# Designing a minibinder against a Roadblock/LAMTOR2 domain protein

The target is a Roadblock/LAMTOR2 domain-containing protein from Myxococcota.

Target sequence: MSRRSLIGRDQSISAFSAILRRFCDASGVLAAALTDGEGETVDYAGGLDPFDIKIAAAESAVLMHAVREAGALDWHAARELVVRGSVRSLAIFTLSDGYALMALMPRRAFRVSGRALQEVLRDLGEEAGLSSDHPVLRASERWIHVDVSTEATDRRRPASVWLEGGWCGLEILGRYIAGPNRRDLGYRVRLKNGAELTLVRERLGIWFADELPLGA

Starting binder: MIKILSIFIEPNEVFPLDNNSDYKVELISKFEIIIIGEDGSSLRLDLKHLLDSDSKWYILEIFIYIDDE

In silico complex, binder last:
């Protein structure tokens, strides 16, 4: 019997917890919570202690509020905050009416999958009438989620990238420490179509590229 | 358009990673930084209670994603 199945919830299961659970499963985050405009947890999901999740959610709401109130020219329009940590990472995403989604991530994670995020924000919006013109619903200009297949004998080593309905083989040009903090395992690769990309595998096993794979 | 502010934190040094940044970053502790804008406004981020009650946790990097207007 799984130890996680023995950690009881401290509130009734709701439609929000099911949506958040699917998000945790799809993204690999440790826990997620939805907070309201007062910073109170609406619901949560994940394998962590509910008290710890709720504390993190409340503190996340305070942090995002502080960022948006900072008075710097562009900070009032902040939509996402990511704190990348050596032990654990945090991401906060704004929704309408002061609501926010918080994700607790494993150590050194720096991004939640754009596809998983798009799905959870859509599902939350449908369930609660919330909206989000969230930046990650559009392709990131710097770190873009990509599907990568790996070598059968080494799941940390890329073999192909999914492009427009098909897998494109690649040649590894180099391996190095990469990513925005220079602490992730990265590969500079050349795709069979001639494009060169940096692929980064982050802690959750999700791959990111430094530019869009060819869409032309 | 999405503007991304990126702040890299070395164990013994704190600084913004984007060139020509209009803000300063000061390290208060392992869990706490202050970001000071050119207009004198400031933002304090205190993450001690959020991420780790064990003092082994360090902030490596912060990203703020802002809608470009």

All structures and binding effects described here are predicted by computation, not measured in a laboratory.

## Trial 1: I35M/L60Q/E69N

I35M/L60Q/E69N is predicted to be damaging. Binder I35 rests on target W75, while binder L60 lies against target G85, S86 and R183 and pairs its backbone with R84. The mutant cannot be placed reliably on the target. Disturbing either hydrophobic contact could be responsible, since binder E69 only grazes the surface.

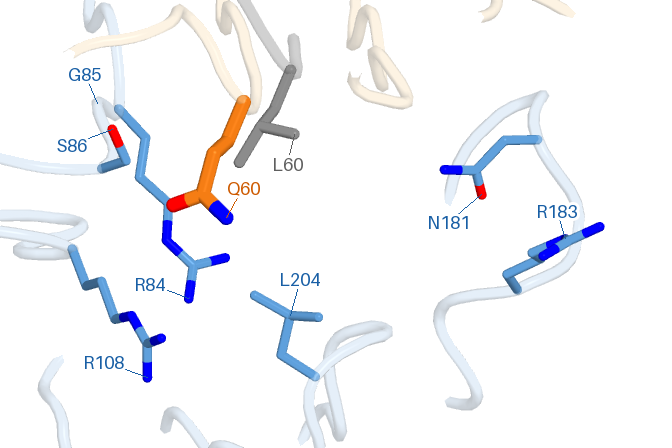
L60Q near target R84, G85, S86 and R183, with the old side chain gray, the new one orange and target residues blue. Each close-up shows one of several predicted models, with close polar atoms joined by dashes; a bond that most other predictions lack is treated as absent in the text.

## Trial 2: L43V/L51R

L43V/L51R is predicted to be tolerated, without displacing the starting design. On binder strand 5, the shorter V43 keeps target A66 and A70 but loses V67 and W75. Binder L51 makes only glancing contacts, so little seems to be sacrificed when arginine makes no lasting ones.

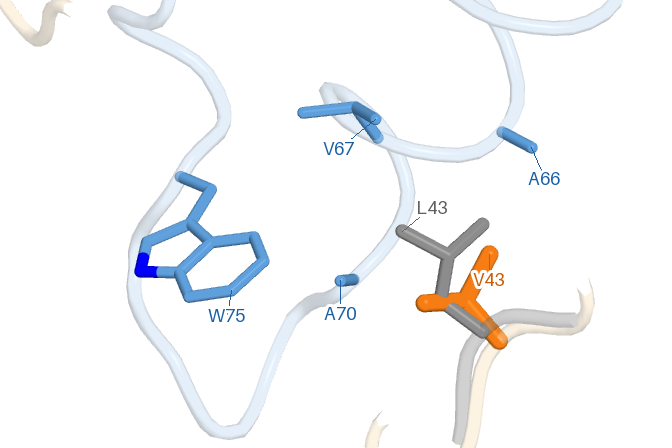
L43V beside target A66, V67, A70 and W75.

## Trial 3: S42L/I62Y

With S42L/I62Y, predicted affinity falls, and no dependable complex emerges. Binder S42 has no regular partner, and I62, on strand 6, only brushes target L81 and V82. Tyrosine may be too bulky there, but these sparse contacts do not settle the cause.

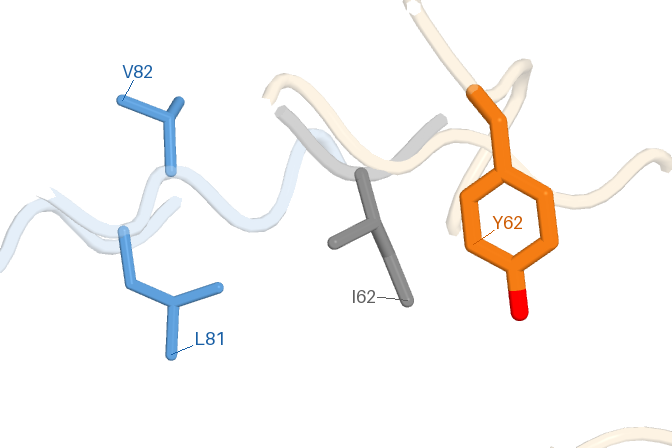
I62Y laid onto the earlier pose, near target L81 and V82.

## Trial 4: L5N/L45Q

L5N/L45Q makes the modelled interface deteriorate. Binder L5 sits against target W75, and binder L45 against target L63. Both become polar amides, and the binder's placement turns uncertain. These greasy target side chains probably need nonpolar partners, though the two mutations cannot be separated.

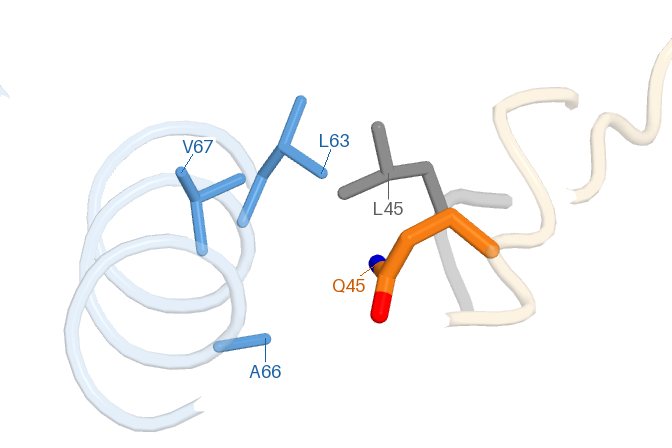
L45Q near target L63, A66 and V67.

## Trial 5: I4V/K56D

I4V/K56D is predicted to be advantageous and becomes the running best. Binder position 4 gives up a faint contact with target R142, and loop position 56 skims target S86 and V87 both before and after. Contacts do not explain the gain, although a negative charge might suit this arginine-rich region.

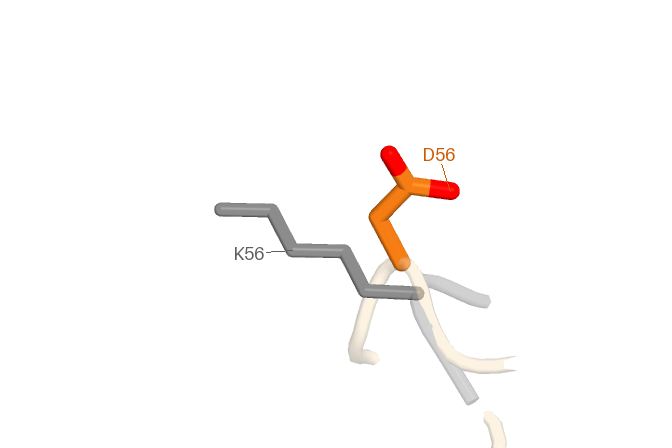
K56D, with no target residue close enough to be drawn.

## Trial 6: I2F/L51F/E61P

With I2F/L51F/E61P, predicted affinity falls sharply, leaving no credible binding arrangement. Binder I2 had touched target V136 and R138, and binder L51 target R88. Binder E61 had held target R84 through both a salt bridge and backbone pairing. Proline lacks the amide hydrogen used in strand pairing, making it a plausible but unproven culprit.

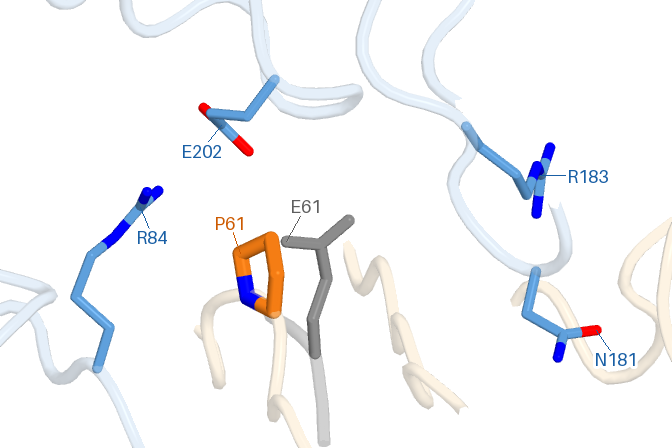
E61P near target R84, N181, R183 and E202.

## Trial 7: L17K/I62Q/I66Q

L17K/I62Q/I66Q is predicted to be severely damaging. Binder I66 nestles against target W75, A77 and A78, whereas binder L17 and I62 make only light contact. The mutant has no well-defined position on the target. Losing three hydrophobic side chains could weaken both the interface and the binder's own fold.

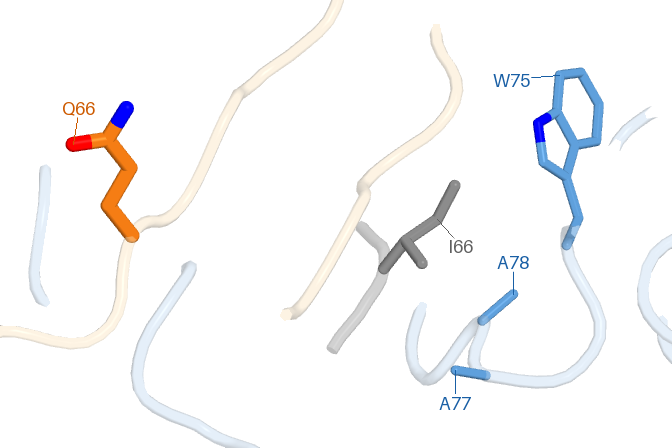
I66Q laid onto the earlier pose, near target W75, A77 and A78.

## Trial 8: D56E/D67S

Under D56E/D67S, the modelled interface deteriorates. Binder E56 skims the same target loop as D56. At the end of strand 6, binder S67 keeps the backbone hydrogen bond to target A77 but cannot retain aspartate's salt bridge with R79. That lost charge pair is the most visible candidate for the decline.

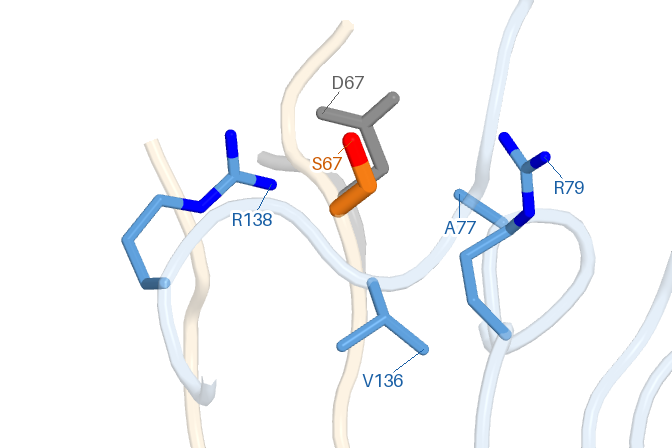
D67S near target A77, R79, V136 and R138.

## Trial 9: L43V/I59N/I66Y

L43V/I59N/I66Y leaves predicted affinity about level, and the running best stands. Binder V43 trades target V67 for W75, N59 gains a backbone hydrogen bond to target R108, and Y66 keeps target W75 and A78 while losing A77. Binder Y58 also loses its pairing with target S86, so gains and losses may cancel. Unlike glutamine, tyrosine at 66 still offers a broad nonpolar face.

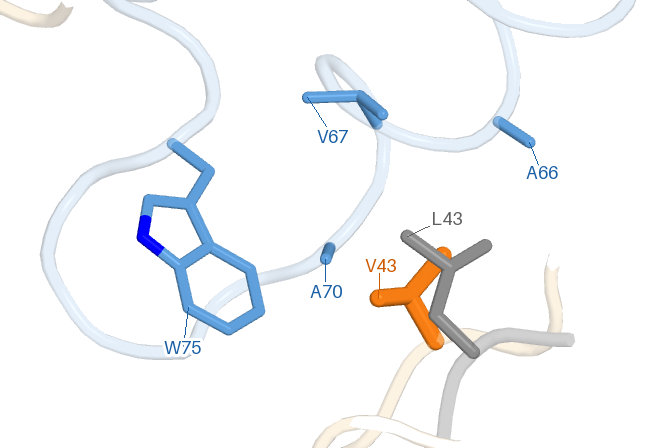
L43V beside target A66, V67, A70 and W75.

## Trial 10: F8K/S55A/E61S

With F8K/S55A/E61S, predicted affinity rises, giving a new running best. Binder position 8 remains out of contact, and 55 still just reaches target V87. Binder S61 preserves backbone pairing with target R84 and replaces the salt bridge with a hydrogen bond. Binder E13 now supplies a salt bridge to R84, and binder Y23 hydrogen-bonds to target W75. These new links may more than compensate.

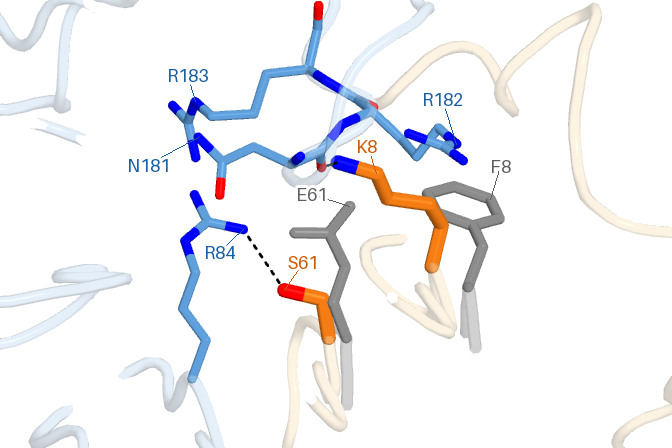
E61S and F8K near target R84, N181, R182 and R183.

## Trial 11: V4I/K8R/D67N

V4I/K8R/D67N is predicted to be damaging. Binder position 4 stays clear of the target, but R8 brings a positive charge close to target R183. Binder N67 loses the backbone bond to target A77, and the bridge from binder E13 to target R84 disappears. Repulsion and a loosened strand end could both contribute.

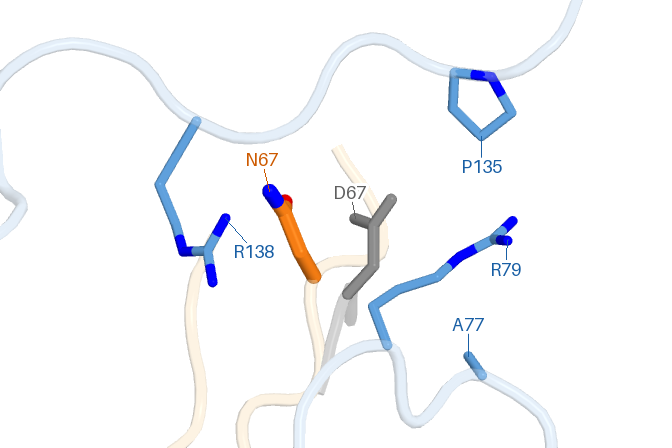
D67N near target A77, R79, P135 and R138.

## Trial 12: L51Q/I64V

L51Q/I64V lowers predicted affinity. In the binder's helix, Q51 loses leucine's contact with target R88. On strand 6, the smaller V64 keeps target W75 but no longer reaches L81. The binder shifts and gains polar links, including D67 to target R138, yet these apparently do not repay the lost packing.

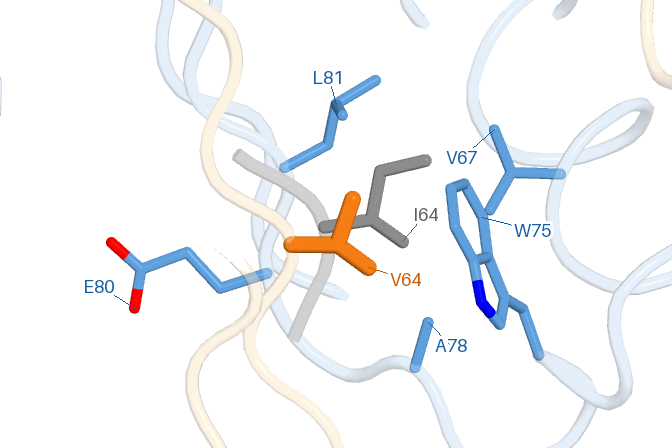
I64V near target V67, W75, A78, E80 and L81.

## Trial 13: S6A/S61E

With S6A/S61E, the modelled interface improves greatly, and this becomes the running best. Binder A6 only grazes target N181. The restored E61 now pairs its backbone with target V82 instead of R84 and forms a salt bridge with R111. Strand 6 has slid two residues along its partner, changing the register, meaning which residues face each other. Binder L50 gains target V83, and binder D56 gains a backbone hydrogen bond to target S86.

The new register probably underlies the gain. Glutamate alone does not explain it, because earlier designs carried E61 in the old register.

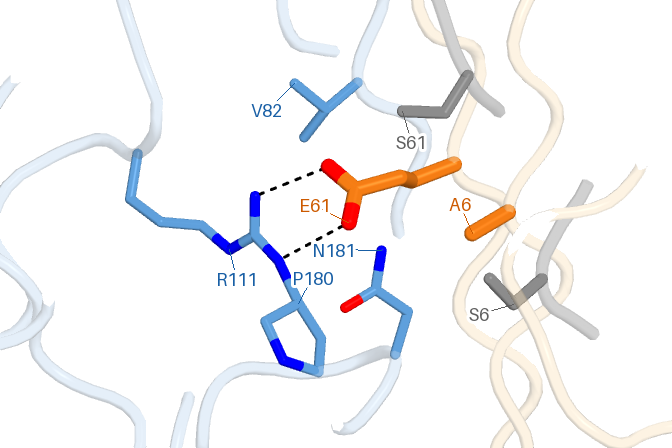
S61E and S6A near target V82, R111, P180 and N181, with the old binder laid onto the new pose.

## Trial 14: M1K/Y65F

M1K/Y65F causes a steep fall in predicted affinity. Binder position 1 is out of contact either way. Binder Y65 pairs with target A77 and lies against R79 and P135, whereas F65 pairs with R79 and E80, as in the starting register. Binder L50 also loses target V83. The tyrosine hydroxyl may help favor the newer arrangement, but M1K cannot be excluded.

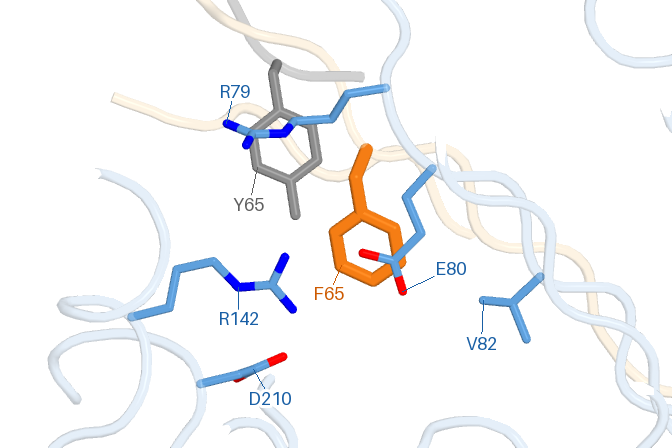
Y65F near target R79, E80, V82, R142 and D210, with the old binder laid onto the new pose.

## Trial 15: S41R/L51I/A55V

For S41R/L51I/A55V, the modelled interface deteriorates. Binder R41 gains a hydrogen bond to the backbone of target G71, and V55 stays peripheral. Binder I51, however, loses leucine's packing against target R88, S89 and L90, while neighboring L50 loses V83. Leucine's shape seems to matter in this pose, although position 51 accepted arginine when it was only loosely engaged.

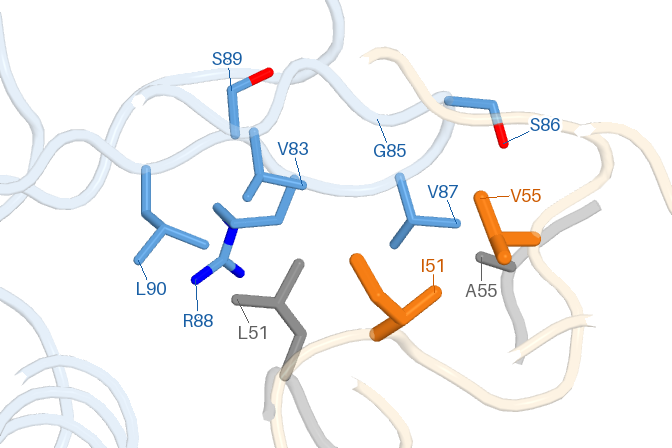
L51I and A55V near target V83 and the stretch from G85 to L90.

## Trial 16: D18N/W57P

D18N/W57P is predicted to be highly damaging. Binder position 18 loses only a faint contact with target N181. Binder W57 spreads across target R84, G85, S86, R108 and L204 and pairs its backbone with S86, while proline touches only V87. The binder shifts, E61 returns to target R84, and the helix loses packing. Removing both the large ring and the backbone hydrogen likely costs an anchor.

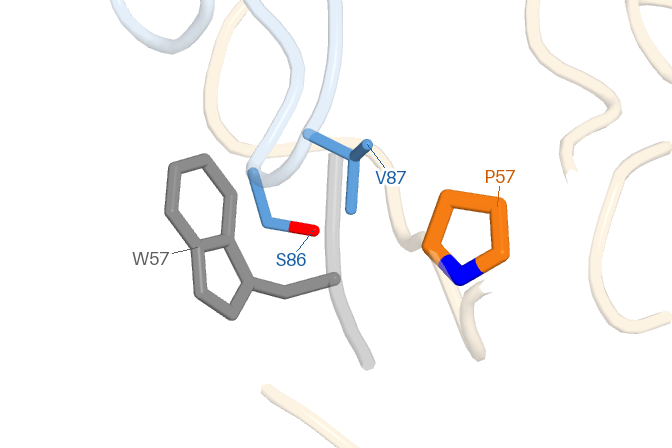
W57P near target S86 and V87, with the old binder laid onto the new pose.

## The best design

The best design comes from trial 13 and is predicted to bind far better than the start, with a confidently modelled interface. It carries I4V/S6A/F8K/S55A/K56D, with position 61 back at glutamate.

Final binder: MIKVLAIKIEPNEVFPLDNNSDYKVELISKFEIIIIGEDGSSLRLDLKHLLDSDADWYILEIFIYIDDE

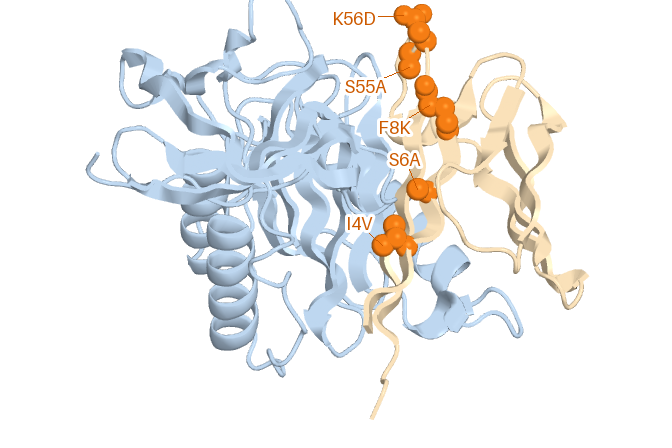
The whole final complex, with the target pale blue, the binder pale orange and side chains that differ from the start as orange spheres.

## What this target wants

The predictions favor a binder strand running along target A77 to S86, held by backbone bonds from binder positions 57, 59, 61, 63 and 65. The preferred register has a large aromatic, W57, at one end, an acidic E61 facing target R111, and Y65 against target R79 and P135.

They also favor hydrophobic cover beside that strand. Binder L5, I35, L43 and I64 surround target W75, L45 meets target L63, and L60 and I62 meet target L81. Leucines at binder 50 and 51 cover the patch around target V83 and L90. Valine at 43 and tyrosine at 66 appear acceptable, at least in the earlier register.

The predictions argue against proline in the pairing segment, polar replacements at the hydrophobic contacts, loss of binder D67, and arginine close to target R183. Since every trial combines mutations, these preferences remain inferences, and even changes with little direct contact deserve a check for shifts in register.